Designing a minibinder against a stress responsive A/B barrel domain

The site on this stress responsive A/B barrel domain from Actinomycetes poses a problem of mixed chemistry. Its largely helical surface sets alanines and larger nonpolar side chains among acidic, basic and amide groups. A binder has to cover the nonpolar parts while leaving the polar groups with partners or access to water.

Target sequence: MGFRHVVLFKWKSDSTSEQRDAAIEALRQWGRDAEQYGALTFGTDAGLAEGNWDTAVVVDLPDRDAYLAYAADERHQKMIAEYIRPILAERAAVQHET

Starting binder, 89 residues: SERKRIASRFFSEKEISAIYTRLAASIQRIAIEAKRATSSPEERMRLASRDVLNLLRRELGNEYNESELRLIVILLEDRIGMLLESLNV

Computed backbone of the complex, before any changes:
């Protein structure tokens, strides 16, 4: 019935706090811009276990086509290129029906 | 590139962004298929560009001639490339 996109990020060890803060702010703004597609939530790891990833994003969308448009949105792609890619060490993701 | 510079004389960034926005889900689907078909970045771009051109022929062929569609594909190449390398957040 619905659709969900889940992503985990690990930031580069040489990234600065300023860069990571800017990435988080960019994610927050993207969540607002993306409201036409779905509901984006995200959070930074709480520090409760060694080896955890740094940031998680979950997007709940009405269907697969909404996800495809979300993923291809130019604002999304520009935000990734400017704020995420420069400090990203690793990414893991899954998309599934809900 | 020189190809992109020449093509941009015929279409504004606003026009290309509008075309991209109109077809974004279909272009993303094409990028996904290209990534599944091969691991070669060069081959992925060739496959995706070919399939985007075919998409443009189907969706915009009443609005643009073949030469114009090829210029539009050139102007979409950066966006296609970003989708092929996409990290999606």
């Amino acid at each position: 019935m619905g659709f969900r996109h889940v992503v985990l990020f690990k930031w580069k060890s040489d990234s600065t706090s300023e860069q990571r803060d800017a990435a988080i702010e960019a994610l927050r703004q993207w969540g607002r811009d993306a409201e036409q597609y779905g509901a984006l939530t995200f959070g930074t790891d709480a520090g409760l276990a060694e080896g955890n990833w740094d940031t998680a994003v979950v997007v709940d969308l009405p269907d697969r086509d909404a996800y495809l448009a979300y993923a291809a949105d130019e604002r999304h792609q520009k935000m990734i290129a400017e704020y995420i890619r420069p400090i990203l060490a690793e990414r893991a993701a899954v998309q599934h029906e809900t | 590139s020189e190809r992109k510079r020449i093509a941009s004389r015929f279409f504004s960034e606003k026009e290309i962004s509008a075309i991209y926005t109109r077809l974004a889900a279909s272009i993303q689907r094409i990028a996904i298929e290209a990534k599944r078909a091969t691991s070669s970045p060069e081959e992925r771009m060739r496959l995706a560009s070919r399939d985007v051109l075919n998409l443009l022929r189907r969706e915009l062929g009443n609005e643009y001639n073949e030469s114009e569609l090829r210029l539009i594909v050139i102007l979409l190449e950066d966006r296609i490339g970003m989708l092929l390398e996409s990290l999606n957040v």

All structures and outcomes here are computed from models of the interface, and none is measured. Each mutant is made from the template, the best design so far, and compared with it.

1. Leu83 to Lys, in binder helix 4, ranks worse. The leucine rests against target Ala72 and Gln77, whereas the mutant cannot be placed reliably. Lysine changes both shape and charge, and either could be responsible.

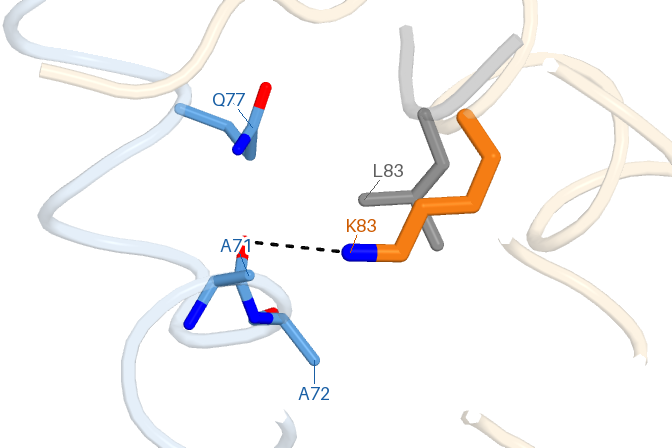
Leu83 to Lys, with the old side chain in gray, the new one in orange and target Ala71, Ala72 and Gln77 in blue. In every panel, a dashed line is a polar contact in that particular model; only those that persist from model to model count as bonds in the text.

2. Leu83 to Ile lowers predicted affinity. No dependable model shows what becomes of the contacts with target Ala72 and Gln77. Isoleucine is equally large and nonpolar but branches nearer the backbone, which suggests that shape matters here.

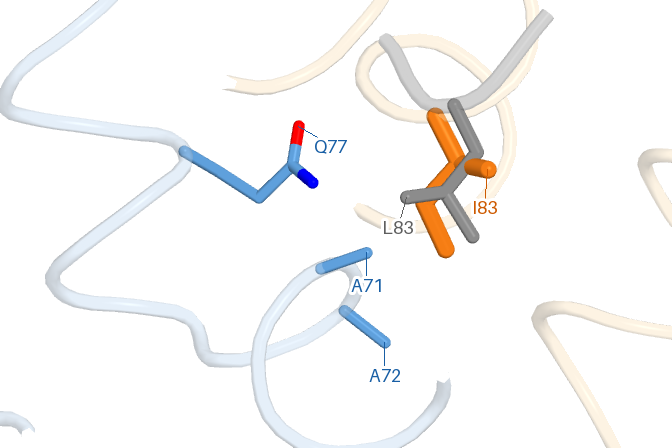
Leu83 to Ile, beside target Ala71, Ala72 and Gln77.

3. Met82 to Asn in helix 4, together with Ser86 to Leu in the following loop, is inferior by the score. In the template, Met82 lies against target Gln77 and Ser86 hydrogen-bonds to it. Asparagine is shorter and leucine has no hydroxyl, so both contacts may suffer, but the mutant's placement is uncertain and the two effects cannot be separated.

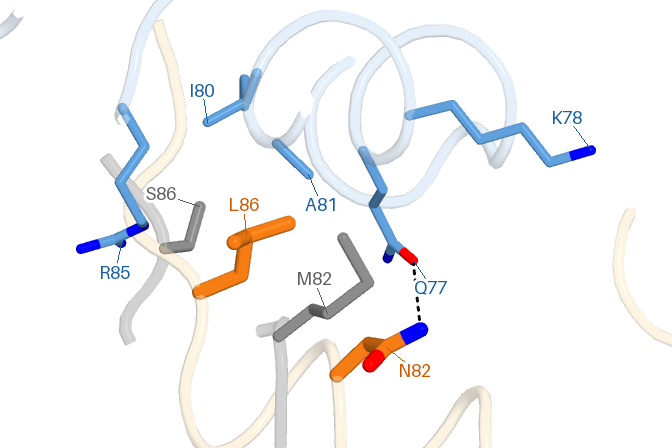
Met82 to Asn and Ser86 to Leu, with target Gln77, Lys78, Ile80, Ala81 and Arg85.

4. Arg29 to Ala, in binder helix 2, leaves predicted affinity about the same. A salt bridge to target Asp65 gives way to a glancing contact with target Leu68, and binder Leu87 loses its backbone hydrogen bond to target Arg91. Neither bond appears essential, though the template keeps Arg29.

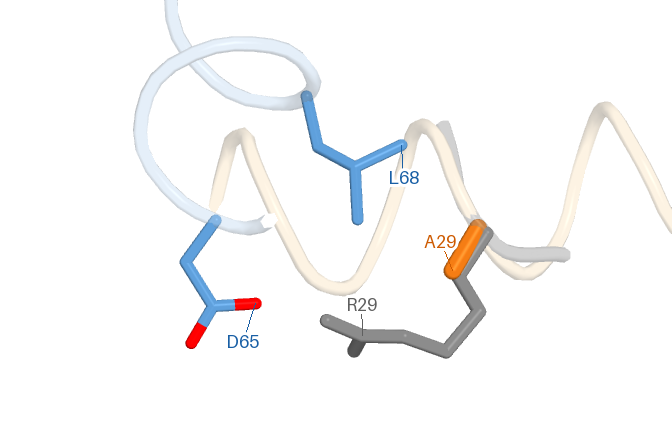
Arg29 to Ala, near target Asp65 and Leu68.

5. With Ser17 to Asp, in helix 2, predicted affinity decreases. The serine hydrogen-bonds to target Glu74. Aspartate would bring one negative charge up to another, so repulsion is plausible, although there is no trustworthy structure of the mutant to confirm it.

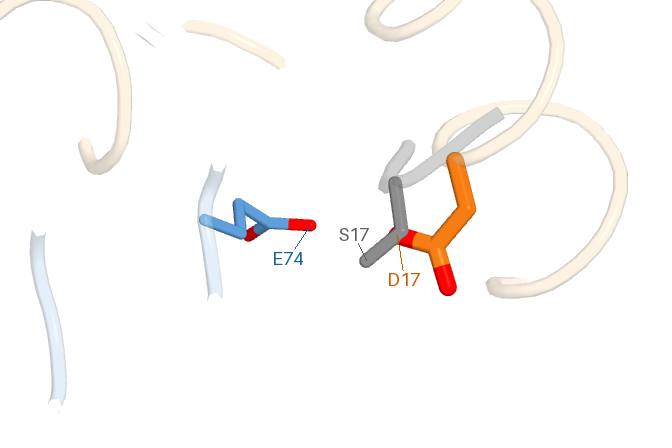
Ser17 to Asp, shown with target Glu74.

6. Tyr20 to Ile, a turn further along, ranks worse. Tyrosine covers target Ala72 and Glu74 and hydrogen-bonds to the Ala72 backbone. The mutant's position is unresolved, but isoleucine presumably misses both the ring's reach and its hydroxyl.

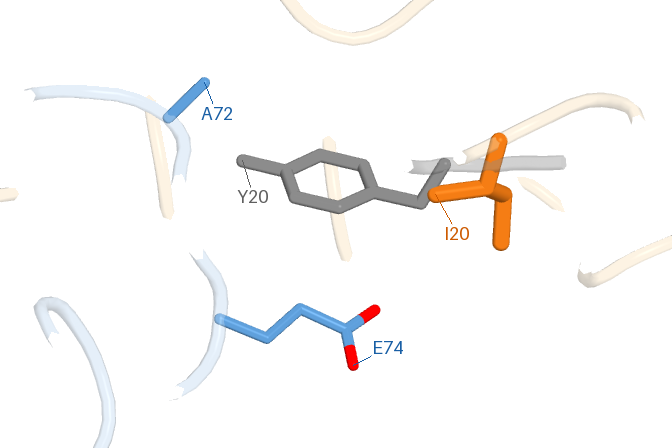
Tyr20 to Ile, beside target Ala72 and Glu74.

7. Gln28 to Met, in helix 2, gives far higher predicted affinity. Glutamine contacts target Leu68 and Ala71, and methionine keeps both while adding Ala72. A flexible nonpolar chain probably suits this patch better than an amide, which is costly to remove from water. Binder Val89 loses contact with target Leu27, yet this mutant becomes the template.

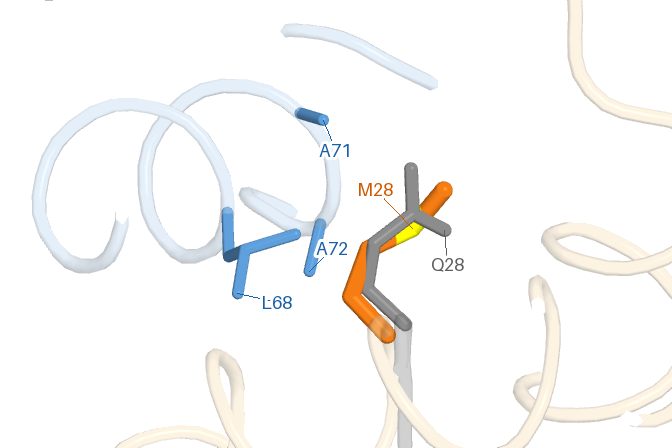
Gln28 to Met, with target Leu68, Ala71 and Ala72.

8. Leu83 to Met ranks far worse. Methionine retains the contact with target Ala72 but gives up Gln77. An unbranched chain may fill this space less well than leucine, despite being similarly nonpolar.

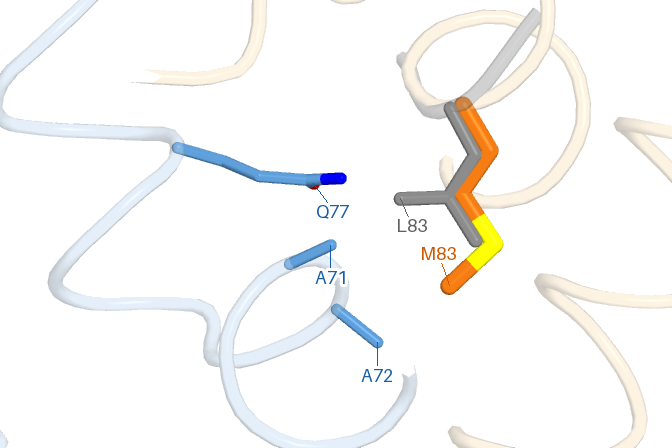
Leu83 to Met, near target Ala71, Ala72 and Gln77.

9. Ala24 to Gly in helix 2, paired with Leu87 to Asp in the terminal loop, is superior by the score, and both enter the template. Ala24 grazes target Ala72, while glycine grazes Leu68 as well. Leu87 meets target Arg85 and Arg91, while aspartate keeps only Arg91. Binder Leu83 also loses target Ala72, and binder Glu85 loses a backbone hydrogen bond to target Arg85. A negative charge near arginines may help, but no salt bridge appears, and neither mutation can be credited alone.

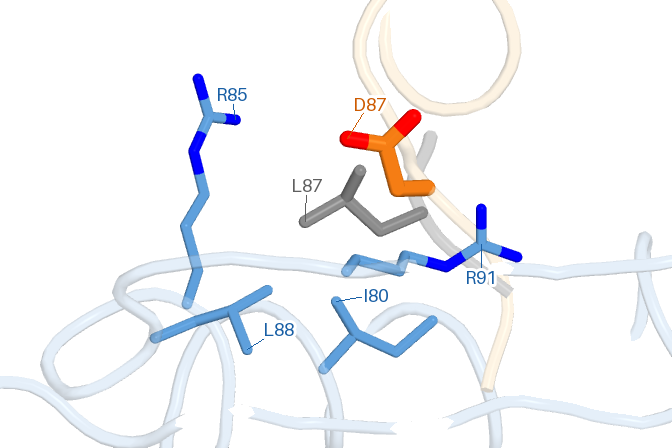
Leu87 to Asp, with target Ile80, Arg85, Leu88 and Arg91.

10. Val89 to Phe, at the binder's C-terminus, ranks about level and is not kept. Valine nestles among target Phe9, Leu27, His76, Met79, Ile80 and Ile84, with backbone hydrogen bonds to His5, Tyr70 and His76. Phenylalanine keeps the His5 bond and lies against target Ile80, Ile84, Leu88 and Arg91. Binder Asn88 also loses target Ala71, His76 and Gln77. The new packing may offset these losses.

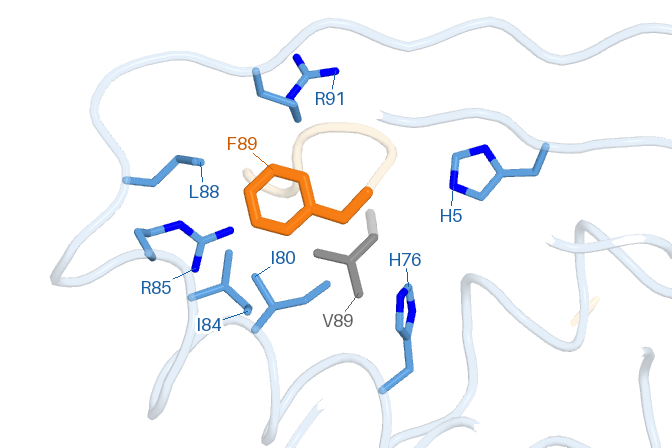
Val89 to Phe, among target His5, His76, Ile80, Ile84, Leu88 and Arg91.

11. Glu85 to Asp, in helix 4, makes little difference to predicted affinity, and the template stands. Either acid only brushes target Arg85, so shortening the chain probably has little to disturb.

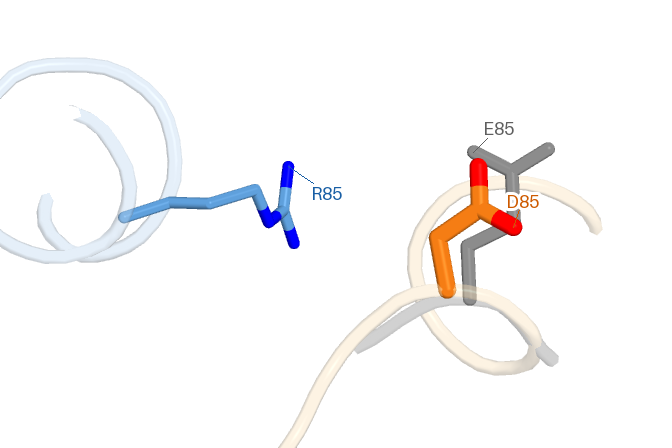
Binder Glu85 to Asp, beside target Arg85.

12. For Leu83 to Phe, predicted affinity is far lower. Leucine in this template leans on target Gln77, and the mutant yields no reliable arrangement. A rigid ring may fit poorly where leucine sits.

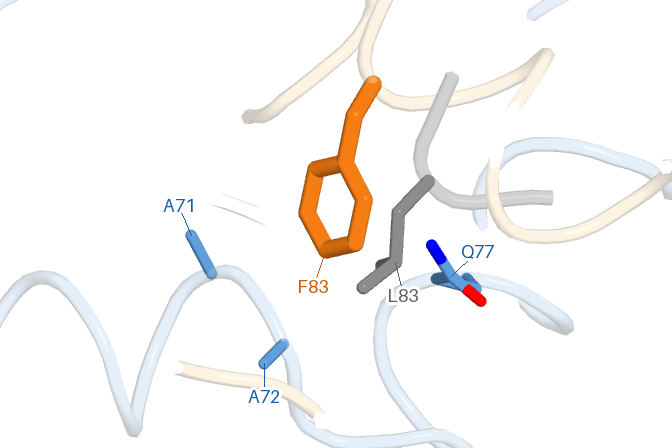
Leu83 to Phe, with target Ala71, Ala72 and Gln77.

13. Leu83 to Tyr is far inferior by the score. Tyrosine keeps target Gln77 and adds both packing and a hydrogen bond to the backbone at Ala72. However, binder Tyr20 loses its packing against Ala72, and binder Met28 loses target Leu68. The larger side chain seems to gain its contacts at the expense of helix 2.

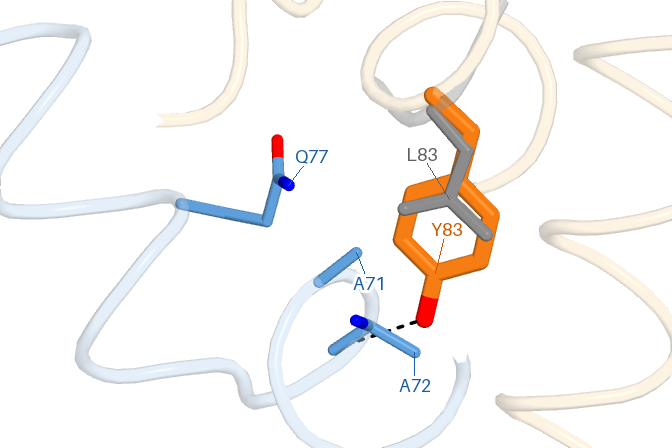
Leu83 to Tyr, beside target Ala71, Ala72 and Gln77.

14. Leu83 to Glu sharply decreases predicted affinity. The model is too uncertain to show what replaces leucine's contact with target Gln77. Glutamate offers neither leucine's shape nor its nonpolar tip, which may account for the drop.

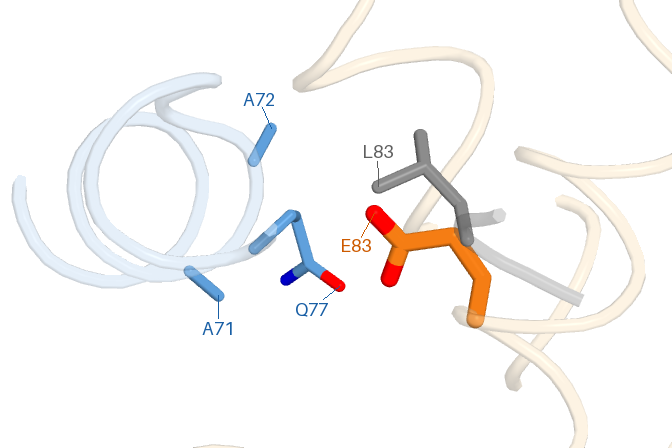
Leu83 to Glu, near target Ala71, Ala72 and Gln77.

15. Asn88 to Asp with Val89 to Asn, both in the terminal loop, ranks about the same and is not adopted. Asn88 hydrogen-bonds to target Tyr67, Gln77 and, through its backbone, Arg91, and touches Ala71 and His76. Aspartate merely skims Tyr67, Ala71 and Arg91. Asn89 trades valine's nonpolar cluster and backbone bonds for a hydrogen bond to Tyr67 and contact with Arg91. The contacts do not explain why so much loss costs so little.

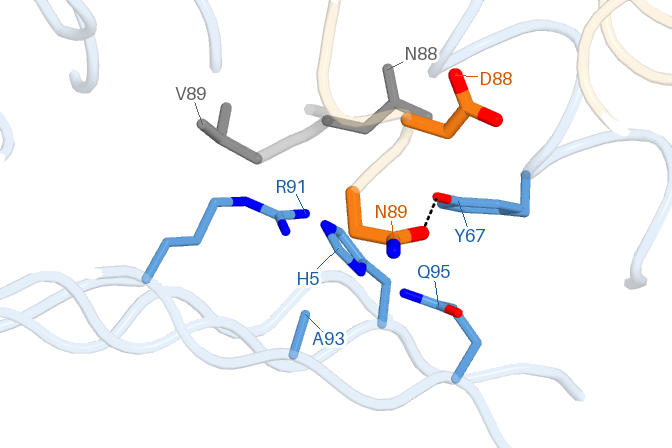
Asn88 to Asp and Val89 to Asn, with the old binder laid onto the new pose beside target His5, Tyr67, Arg91, Ala93 and Gln95.

16. With Asn88 to Ala, predicted affinity increases, and the mutant becomes the template. Alanine gives up the hydrogen bonds to target Tyr67 and Gln77 and the contact with His76. It sits against Tyr67 and Ala71 and retains the backbone bond to Arg91. A methyl group may fit here without the cost of burying a polar group.

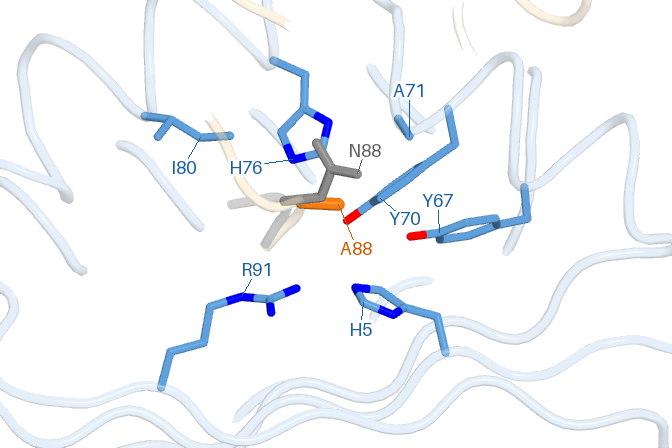
Asn88 to Ala, among target Tyr67, Tyr70, Ala71, His76 and Arg91.

17. Ala25 to Leu in helix 2, combined with Leu83 to Pro, ranks far worse. In the template, Ala25 fits against target Leu68 and Ala69, and Leu83 against Gln77. The mutant has no credible bound structure. Leucine could crowd the first spot and proline could distort helix 4, but neither effect is isolated.

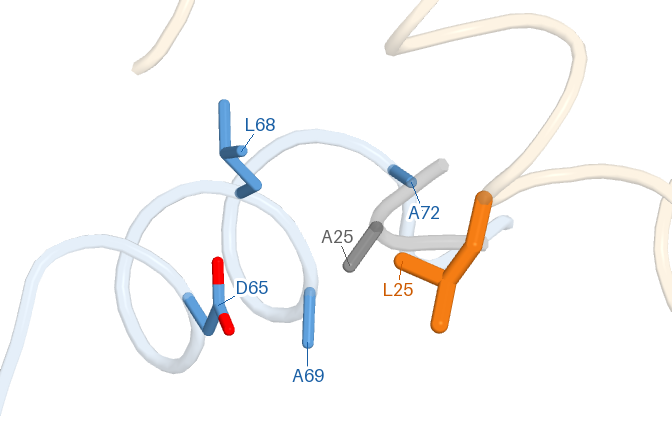
Ala25 to Leu, with target Asp65, Leu68, Ala69 and Ala72.

The best design is mutant 16, which carries Ala24 to Gly, Gln28 to Met, Leu87 to Asp and Asn88 to Ala. It ranks far better than the starting binder, and its interface is predicted with confidence.

Final sequence: SERKRIASRFFSEKEISAIYTRLGASIMRIAIEAKRATSSPEERMRLASRDVLNLLRRELGNEYNESELRLIVILLEDRIGMLLESDAV

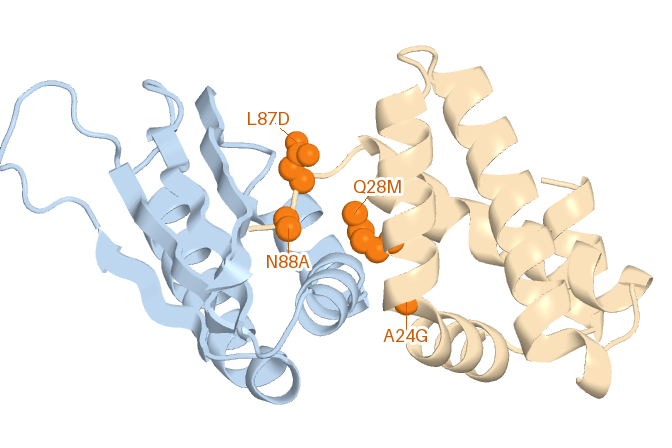
The whole final complex, with the target pale blue, the binder pale orange and the side chains that differ from the start as orange spheres.

The predictions favor a binder that covers target Leu68, Ala71 and Ala72 with well-fitted nonpolar groups, above all methionine at binder position 28. They also favor keeping Tyr20 against target Ala72 and Ser17 against Glu74, which forms a salt bridge with the untested binder Arg79. Around target Gln77, they prefer leucine at 83 to every replacement tried, and Met82 with Ser86 to the one alternative pair.

In the terminal loop, the models favor a small alanine at 88, and support Asp87 only in combination with Gly24 in helix 2. Positions 29, 85 and 89 appear more tolerant, despite Val89's extensive contacts. The changes to avoid, by these predictions, are aspartate at 17, isoleucine at 20, and any altered shape or charge at 83, even one that adds a hydrogen bond.